# Nanobody replacements against a VOC domain-containing protein

The target is a VOC domain-containing protein from Bacillaceae.

Target sequence: MAFKIELFVIDLHQSIHFYQEILGCSLMKQGENSALFKNEDTFLLLTGESILDEDHYFKKRNLANKGVGVELILSVDDVNDHYEQITKVALGVIESPIKHQSWGATDFRVIDPDGYYIRLTSKG

Starting nanobody, numbered sequentially along the chain: QLQLVESGGGLVQAGGSMRLSCAASGSIGIYNMGWHRQAPGKQRELVAAIYFNRPEYDDSVKGRFTISRDNTKNTVYLQMNSLKVEDTAVYYCARTSRVRGETETYWGQGTQVTVSS

In silico complex, binder last:
């Protein structure tokens, strides 16, 4: 059993740039309306939302509240370096600044171009 | 090479308003665009930046300045209201991105803003 997460996005070109260049994710494959990223053994699929017809479940639910109740967690090798680099080039995406948690993890949180919520955290 | 050209600066009375424009020779839509300023004898400092539709402001200009962009015209704007004498500076447009882990910044030539009391 394996997980793949699919995110429907307004502007595929901008979302590819965000995940590839800002977050440092590895782009595996790009189609006309989609992009597939691999993060160790998890896959992230970005899909342009323009492919959704009027009868689609997400279209009927109004995409204004994308990802409510979901937090994507990205475990990275050097969370401090990621934080420094992101603040240099995209400070506005930082929702919650870097913090050393009492239980040992170091993390921070960003919002992607569509409003999907992401936590970058230290590996174990 | 990307070129950034600022315009709209000049002389304005304290309390007045002014709008700066930065025209880019290439696409800006996916990049962090910013305004910096340098007063005489001081270091250049960040004033405002915008990534996609998410603006950030220096505390000294919050509530008075608004950054915006028009990606169809490859132009970024700075609306400056309630201007103070201390806002007097050369204002520079910048495009900043991350390229293979390195920060890359392109600068405009700057436009003078002078606020008289």
């Amino acid at each position: 059993m394996a997980f793949k997460i699919e995110l429907f996005v307004i502007d595929l070109h901008q979302s590819i740039h965000f995940y590839q260049e800002i977050l440092g994710c590895s782009l595996m494959k790009q189609g006309e309306n989609s992009a597939l990223f691999k993060n160790e053994d998890t896959f992230l699929l970005l899909t342009g939302e323009s492919i959704l017809d009027e009868d689609h479940y997400f279209k009927k639910r109004n995409l204004a509240n994308k990802g409510v109740g979901v937090e994507l967690i990205l475990s990275v090798d050097d969370v401090n370096d990621h934080y420094e680099q992101i603040t240099k080039v995209a400070l506005g995406v930082i929702e919650s600044p870097i913090k050393h948690q009492s239980w040992g993890a170091t993390d921070f949180r960003v919002i992607d171009p569509d409003g999907y919520y992401i936590r970058l955290t230290s590996k174990g | 090479q990307l070129q950034l050209v600022e315009s709209g600066g000049g002389l304005v009375q304290a309390g007045g308003s002014m709008r700066l424009s930065c025209a880019a020779s290439g696409s800006i839509g996916i990049y962090n665009m910013g305004w910096h300023r340098q007063a005489p004898g001081k270091q250049r400092e960040l004033v405002a930046a915008i990534y996609f539709n998410r603006p950030e402001y220096d505390d000294s200009v919050k509530g008075r300045f608004t950054i915006s962009r028009d990606n169809t015209k490859n132009t970024v704007y700075l609306q400056m209201n309630s201007l103070k004498v201390e806002d007097t500076a050369v204002y520079y447009c910048a495009r900043t991105s991350r390229v293979r882990g390195e920060t890359e910044t392109y600068w405009g030539q700057g436009t003078q803003v002078t606020v008289s009391s």

All structures and binding outcomes described here come from computation rather than experiment.

## Round 1: I30S and Y51T

Upon I30S in CDR1 and Y51T in CDR2, the complex is predicted to form about as readily as before. Neither design can be placed reliably on the target, so there are no contacts to interpret. The starting design remains the parent, the best design so far.

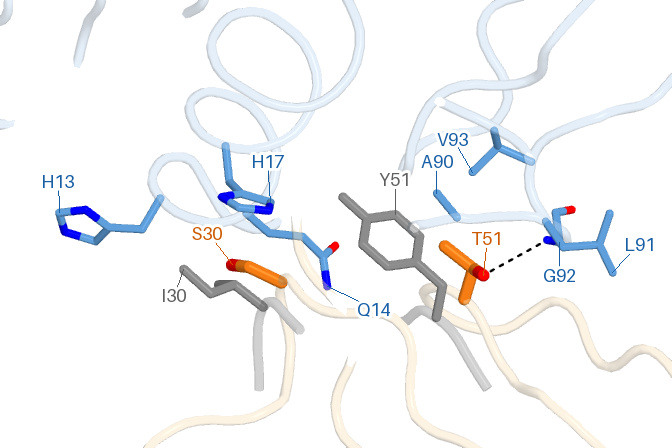
I30S and Y51T with target His13, Gln14, His17 and Ala90 to Val93, showing old side chains in gray, new ones in orange and target residues in blue. The close-ups each come from a single predicted structure, whose polar contacts are dashed; the text counts only contacts that most of the models share.

## Round 2: N32Q

Model output for N32Q in CDR1 indicates greatly improved binding. The nanobody now adopts a defined position, with Gln32 hydrogen bonding to the backbone of target Lys88 and Leu91 and resting against Val89. Glutamine carries the same amide as asparagine on a longer stem, which probably lets it reach the target's main chain. This variant becomes the parent.

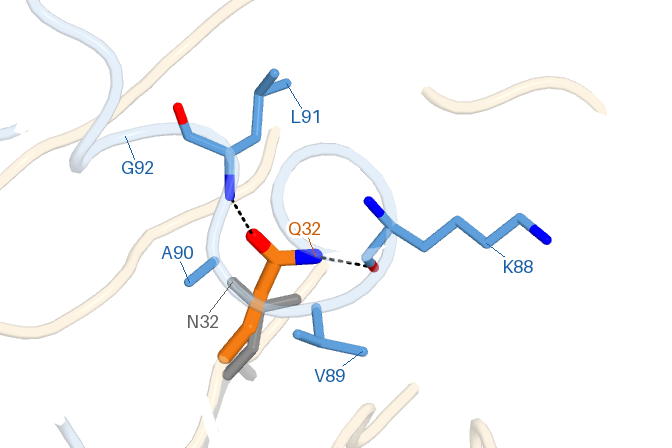
N32Q beside target Lys88 to Gly92.

## Round 3: F52L and E56A

Compared with the parent, the variant with F52L and E56A in CDR2 is predicted to bind far more tightly. Leu52 meets target Gln14 and Pro113, as Phe52 did, while Ala56 keeps the contact with target Leu91 but gives up Gly92. Elsewhere, binder Tyr51 gains a hydrogen bond to target His17, and binder Arg54 settles against target Val93.

Removing a carboxylate from beside a nonpolar leucine may help the loop seat, although neither replacement is tested alone. Both are carried forward.

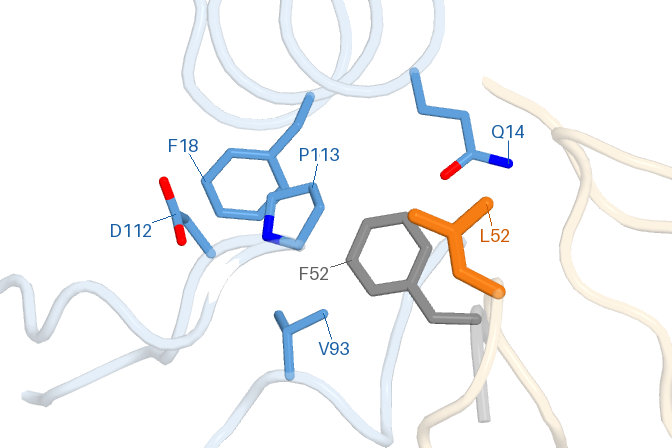
F52L with target Gln14, Phe18 and Pro113.

## Round 4: S97F

The S97F variant shows reduced binding in the model. At this CDR3 position, serine and phenylalanine alike only graze target Val89. The ring adds bulk without a new contact, but the contacts do not explain the loss. The parent is retained.

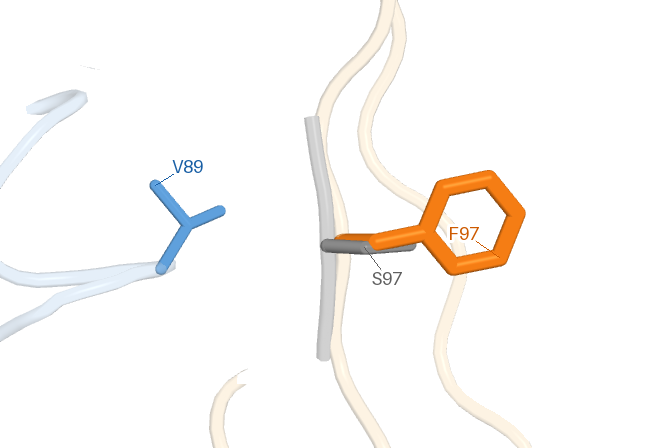
S97F near target Val89.

## Round 5: Y51V, L52Q and P55S

Engineered into the parent's CDR2, Y51V, L52Q and P55S greatly loosen predicted binding. Tyr51 hydrogen bonds to target His17 and lies against His17, Ile22, Ala90 and Val93, whereas Val51 reaches only Ala90. Gln52 keeps target Pro113 and trades Gln14 for Phe18. Ser55 loses proline's marginal contact with target Gly92, and binder Arg54 leaves target Val93.

Losing the tyrosine's broad coverage is a plausible cause, though the other replacements may contribute. None is kept.

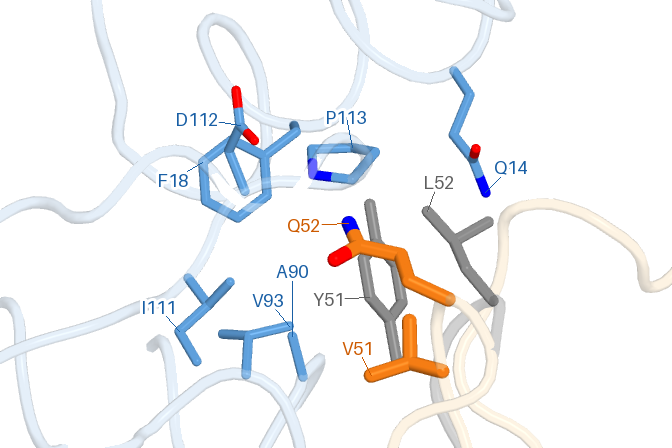
Y51V and L52Q with target Gln14, Phe18, Ala90, Val93 and Pro113.

## Round 6: I30L and L52F

With I30L and L52F, the modelled complex forms about as readily as the parent's. Leu30 adds target Gln14 to the His17 contact made by isoleucine. The restored Phe52 meets target Gln14 and Pro113 as leucine does, and binder Arg54 gains a hydrogen bond to the backbone of target Gly92. Both positions appear to tolerate these hydrophobic exchanges, and the parent is unchanged.

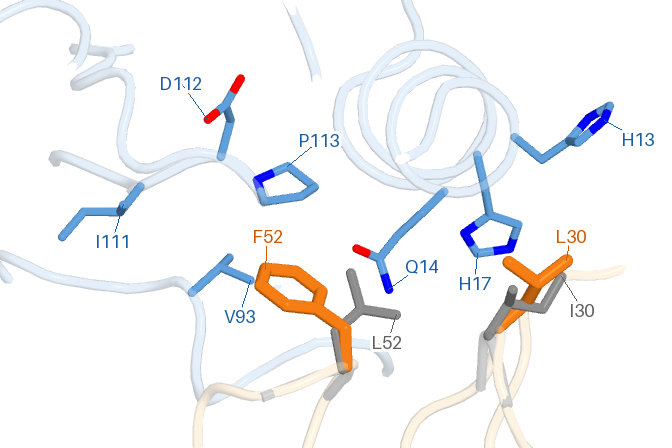
I30L and L52F with target His13, Gln14, His17 and Pro113.

## Round 7: Y51I

For Y51I, the model reports impaired binding. Ile51 retains target Ala90 but loses the His17 hydrogen bond and the packing against His17, Ile22 and Val93. Binder Leu52 picks up target Phe18, while binder Arg54 loses target Val93. Isoleucine lacks tyrosine's reach and hydroxyl, and in this parent nothing appears to make up for them. Tyr51 stays.

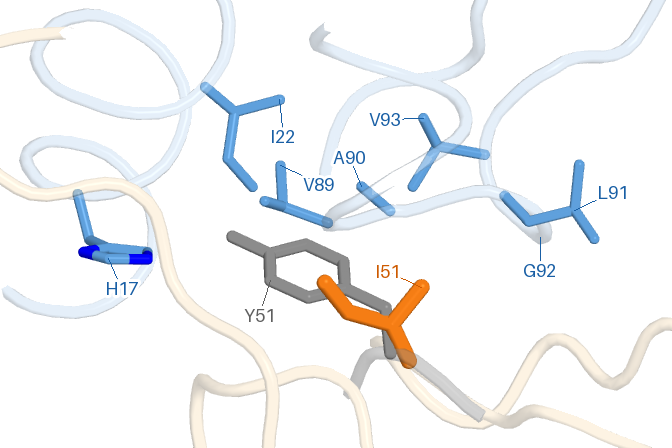
Y51I with target His17, Ile22, Ala90 and Val93.

## Round 8: R54Y and S97P

Relative to the parent, the variant with R54Y in CDR2 and S97P in CDR3 is expected to bind far more weakly. Tyr54 keeps arginine's contacts with target Gly92, Val93 and Ile111, and adds packing and a backbone hydrogen bond at Asp112. Pro97 remains at the fringe of target Val89, but binder Thr96 loses that residue as binder Val99 meets target Glu21.

Proline may distort CDR3 by restricting its backbone, but the tyrosine could also be responsible despite its added contacts. Both are dropped.

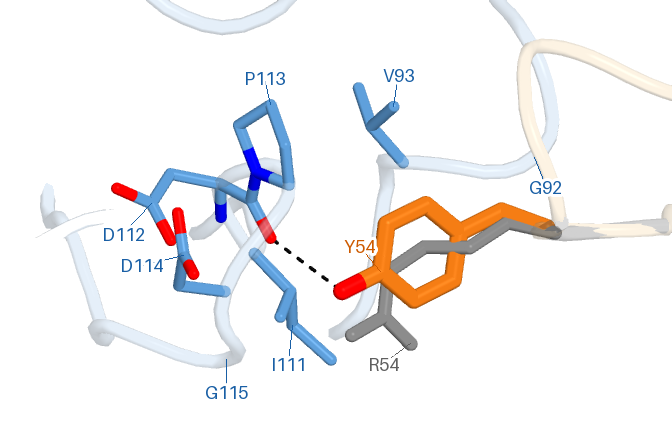
R54Y with target Gly92, Val93, Ile111 and Asp112.

## Round 9: R98F

The R98F variant shows essentially unchanged predicted binding. Arg98 in CDR3 leans on target Gln85, and Phe98 does the same while also reaching Val89. The positive charge therefore seems dispensable here, although the extra nonpolar contact brings no clear benefit. The parent keeps Arg98.

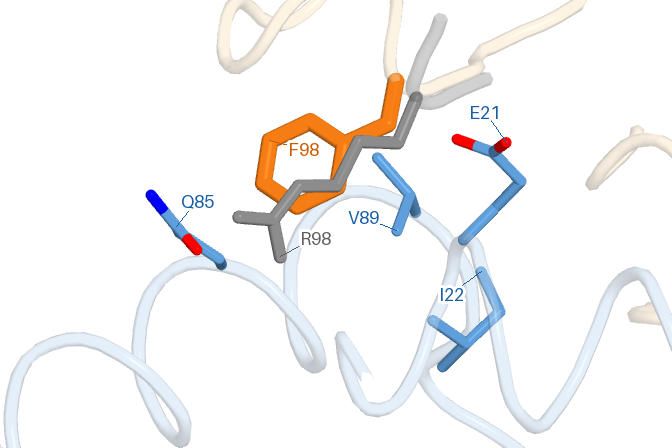
R98F with target Glu21, Ile22, Gln85 and Val89.

## Round 10: Y51R and R54Y

Introduced together, Y51R and R54Y sharply loosen computed binding. In the parent, Tyr51 spans target His17, Ile22, Ala90 and Val93, and Arg54 covers target Gly92, Val93 and Ile111. The variant has no reliable placement at all. A charge at position 51 may suit its largely nonpolar surroundings poorly, but R54Y also features in the large loss of round 8. Neither is adopted.

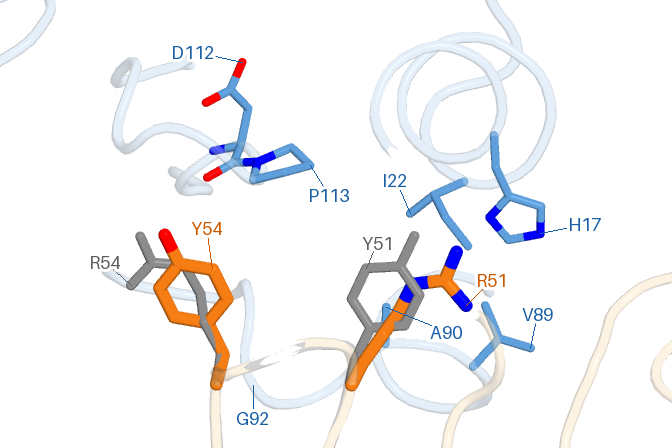
Y51R and R54Y laid onto the parent's pose, with target His17, Ile22, Ala90, Gly92 and Asp112.

## Round 11: T96V

Upon T96V in CDR3, the complex is expected to form about as readily as before. Valine resembles threonine in shape and sits against the same target residue, Val89, suggesting that the hydroxyl matters little. New hydrogen bonds involving backbone atoms link binder Arg98 to target His17 and Glu21, and binder Gly101 to Glu21, without a clear gain. The parent stands.

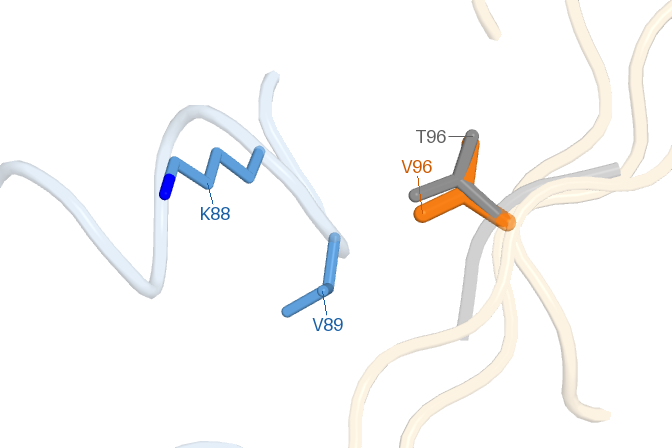
T96V beside target Lys88 and Val89.

## Round 12: I30L, L52F and E104N

Model output for I30L, L52F and E104N indicates improved binding. Leu30 again adds target Gln14 to His17, and Phe52 keeps target Gln14 and Pro113. Binder Tyr31 now rests on target His17, while the backbones of binder Arg98 and Gly101 hydrogen bond to target His17 and Glu21, respectively.

Only E104N separates this variant from the neutral one in round 6, so it appears to tip the balance. Yet neither Glu104 nor Asn104 makes lasting contact with the target. The effect is presumably indirect, perhaps through charge or the conformation of CDR3. All three replacements enter the parent.

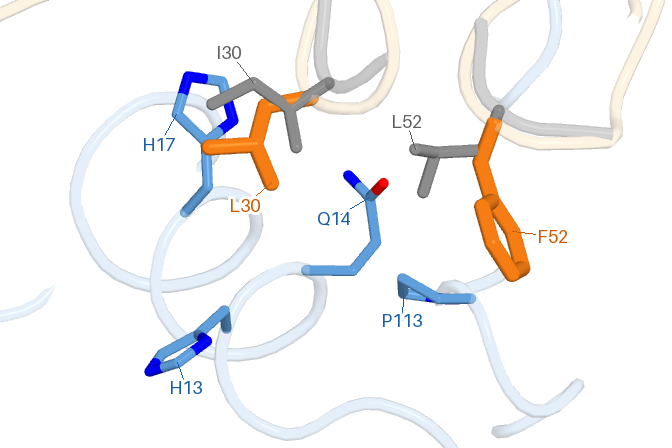
I30L and L52F with target His13, Gln14, His17 and Pro113.

## Round 13: L30T, P55Y and T96W

Against the new parent, the variant with L30T, P55Y and T96W is predicted to bind far more weakly. In the parent, Leu30 contacts target Gln14 and His17, Pro55 skims target Gly92, and Thr96 meets target Val89. The variant can no longer be positioned with confidence. The large aromatic rings may crowd the interface, but with every CDR altered the cause is unresolved. The variant is discarded.

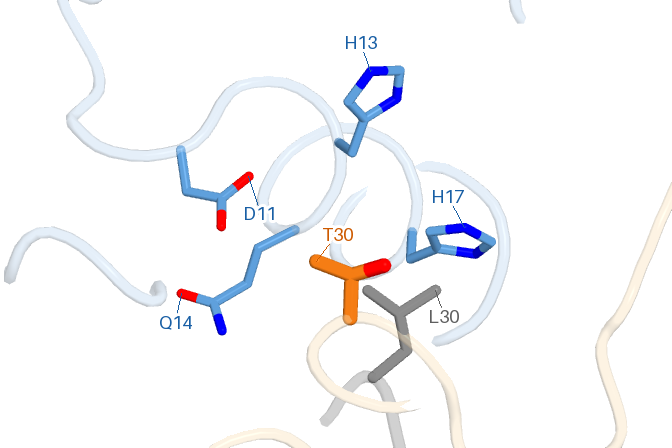
L30T with target Asp11, His13, Gln14 and His17.

## Round 14: Q32Y and F52Y

The variant with Q32Y and F52Y shows greatly reduced binding in the model. Gln32 hydrogen bonds to the backbone of target Lys88, Ala90 and Leu91. Tyr32 spreads over that stretch but keeps only the bond to Leu91. Tyr52 preserves the contacts with target Gln14 and Pro113, and binder Tyr31 loses target His17.

Broader packing seems a poor substitute for an amide that both donates and accepts hydrogen bonds, although the new hydroxyl at position 52 may also carry a cost. The parent is retained.

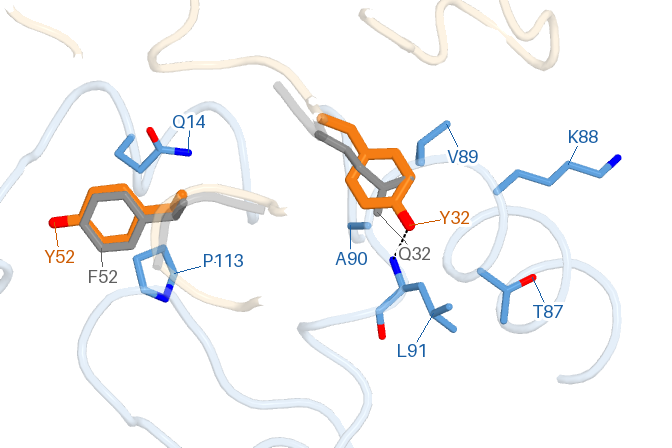
Q32Y and F52Y with target Gln14, Lys88 to Leu91 and Pro113.

## Round 15: P55T and G101I

Built into the parent, P55T and G101I greatly loosen predicted binding. Thr55, like proline, only brushes target Gly92. Ile101 loses glycine's backbone hydrogen bond to target Glu21. The backbone bonds from binder Arg98 to target His17 and binder Arg100 to target Glu21 also disappear, as does the packing of binder Tyr31 on His17.

Glycine may permit a CDR3 turn that branched isoleucine resists, though G101I is not tested alone. Neither replacement is kept.

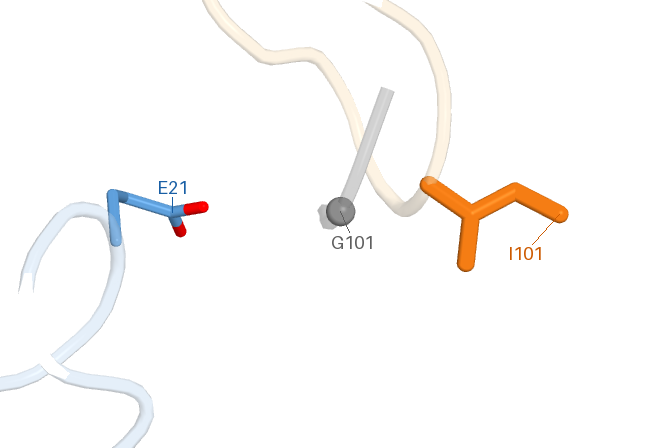
G101I near target Glu21.

## Round 16: Y51I and R54L

With Y51I and R54L, the modelled complex forms about as readily as the parent's. Ile51 touches only target Ala90, giving up hydrogen bonds to Gln14 and His17 and packing against His17, Phe18, Ile22 and Val93. Leu54 covers target Gly92, Val93 and Ile111 without arginine's bond to the Gly92 backbone. Binder Arg98 and Gly101 also lose hydrogen bonds.

In exchange, the backbone of binder Gly29 bonds to target Gln14, and binder Leu30 and Phe52 reach target His13 and Phe18, respectively. These gains may offset the cost of Y51I seen in round 7, whether they arise from Leu54 or from the different parent. The variant is not carried forward.

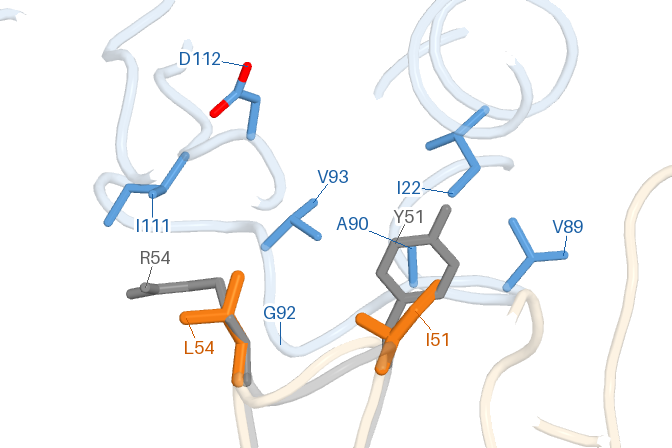
Y51I and R54L with target Ile22, Ala90, Gly92, Val93 and Ile111.

## Round 17: T96V, V99I and R100S

For T96V, V99I and R100S in CDR3, the model reports essentially unaltered binding. Val96 maintains the contact with target Val89, and Ile99, like valine, scarcely reaches target Glu21. Ser100 preserves the hydrogen bond to Glu21, probably because it comes from the binder's backbone and needs no arginine side chain. The parent stays.

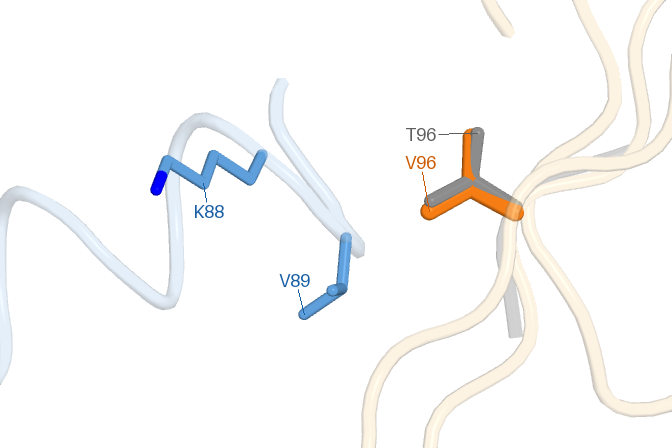
T96V with target Lys88 and Val89.

## Round 18: T96V and V99I

The variant with T96V and V99I is predicted to bind about as well as the parent. Binder position 96 still meets target Val89, and position 99 remains peripheral to target Glu21. The similar result with and without R100S supports the view that the charge of binder Arg100 contributes little. Neither replacement is adopted.

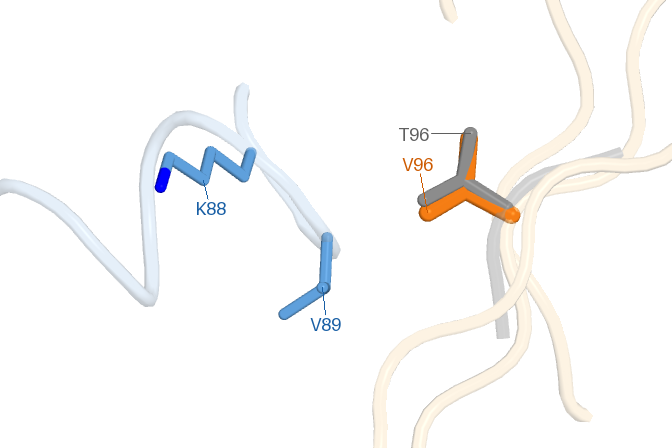
T96V next to target Lys88 and Val89.

## The resulting design: I30L, N32Q, E56A and E104N

The best design overall comes from round 12, with binder position 52 returned to its original phenylalanine. It has a confidently modelled interface and is predicted to bind far better than the starting nanobody.

Final sequence: QLQLVESGGGLVQAGGSMRLSCAASGSIGLYQMGWHRQAPGKQRELVAAIYFNRPAYDDSVKGRFTISRDNTKNTVYLQMNSLKVEDTAVYYCARTSRVRGETNTYWGQGTQVTVSS

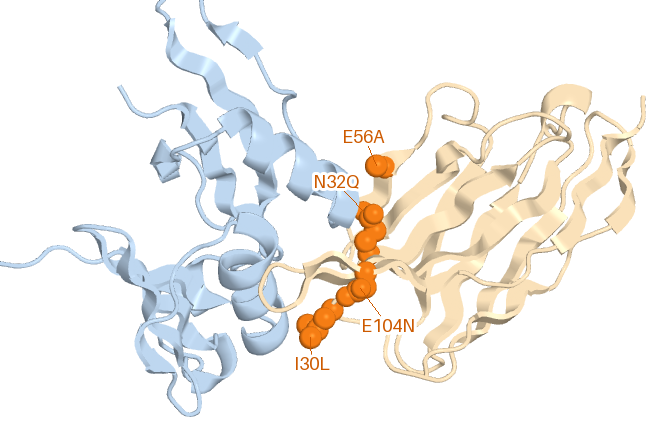
The whole final complex, with the target in pale blue, the binder in pale orange and side chains that differ from the start as orange spheres.

## What the predictions favor

The predictions favor a binder that bridges the target's helical residues from Gln14 to Ile22 and its stretch from Gln85 to Val93. The clearest preference is for glutamine at binder position 32, whose amide reaches the target backbone. Tyrosine at 51 spans both surfaces, with isoleucine matching it only alongside Leu54 in the later parent.

Around these residues, the model favors hydrophobic side chains at binder positions 30 and 52, an aliphatic stretch such as arginine's at 54, and threonine or valine at 96. Uncharged residues in place of glutamate at 56 and 104 accompany predicted gains. CDR3 hydrogen bonds largely through its backbone, tolerating the side chains tried at 98 to 100, while Gly101 appears worth preserving.

The predictions disfavor phenylalanine at binder position 97 and an uncompensated loss of Tyr51. Arginine at 51, tyrosine at 32, 54 or 55, tryptophan at 96, proline at 97 and isoleucine at 101 also merit caution, although each is seen only in combination with other replacements.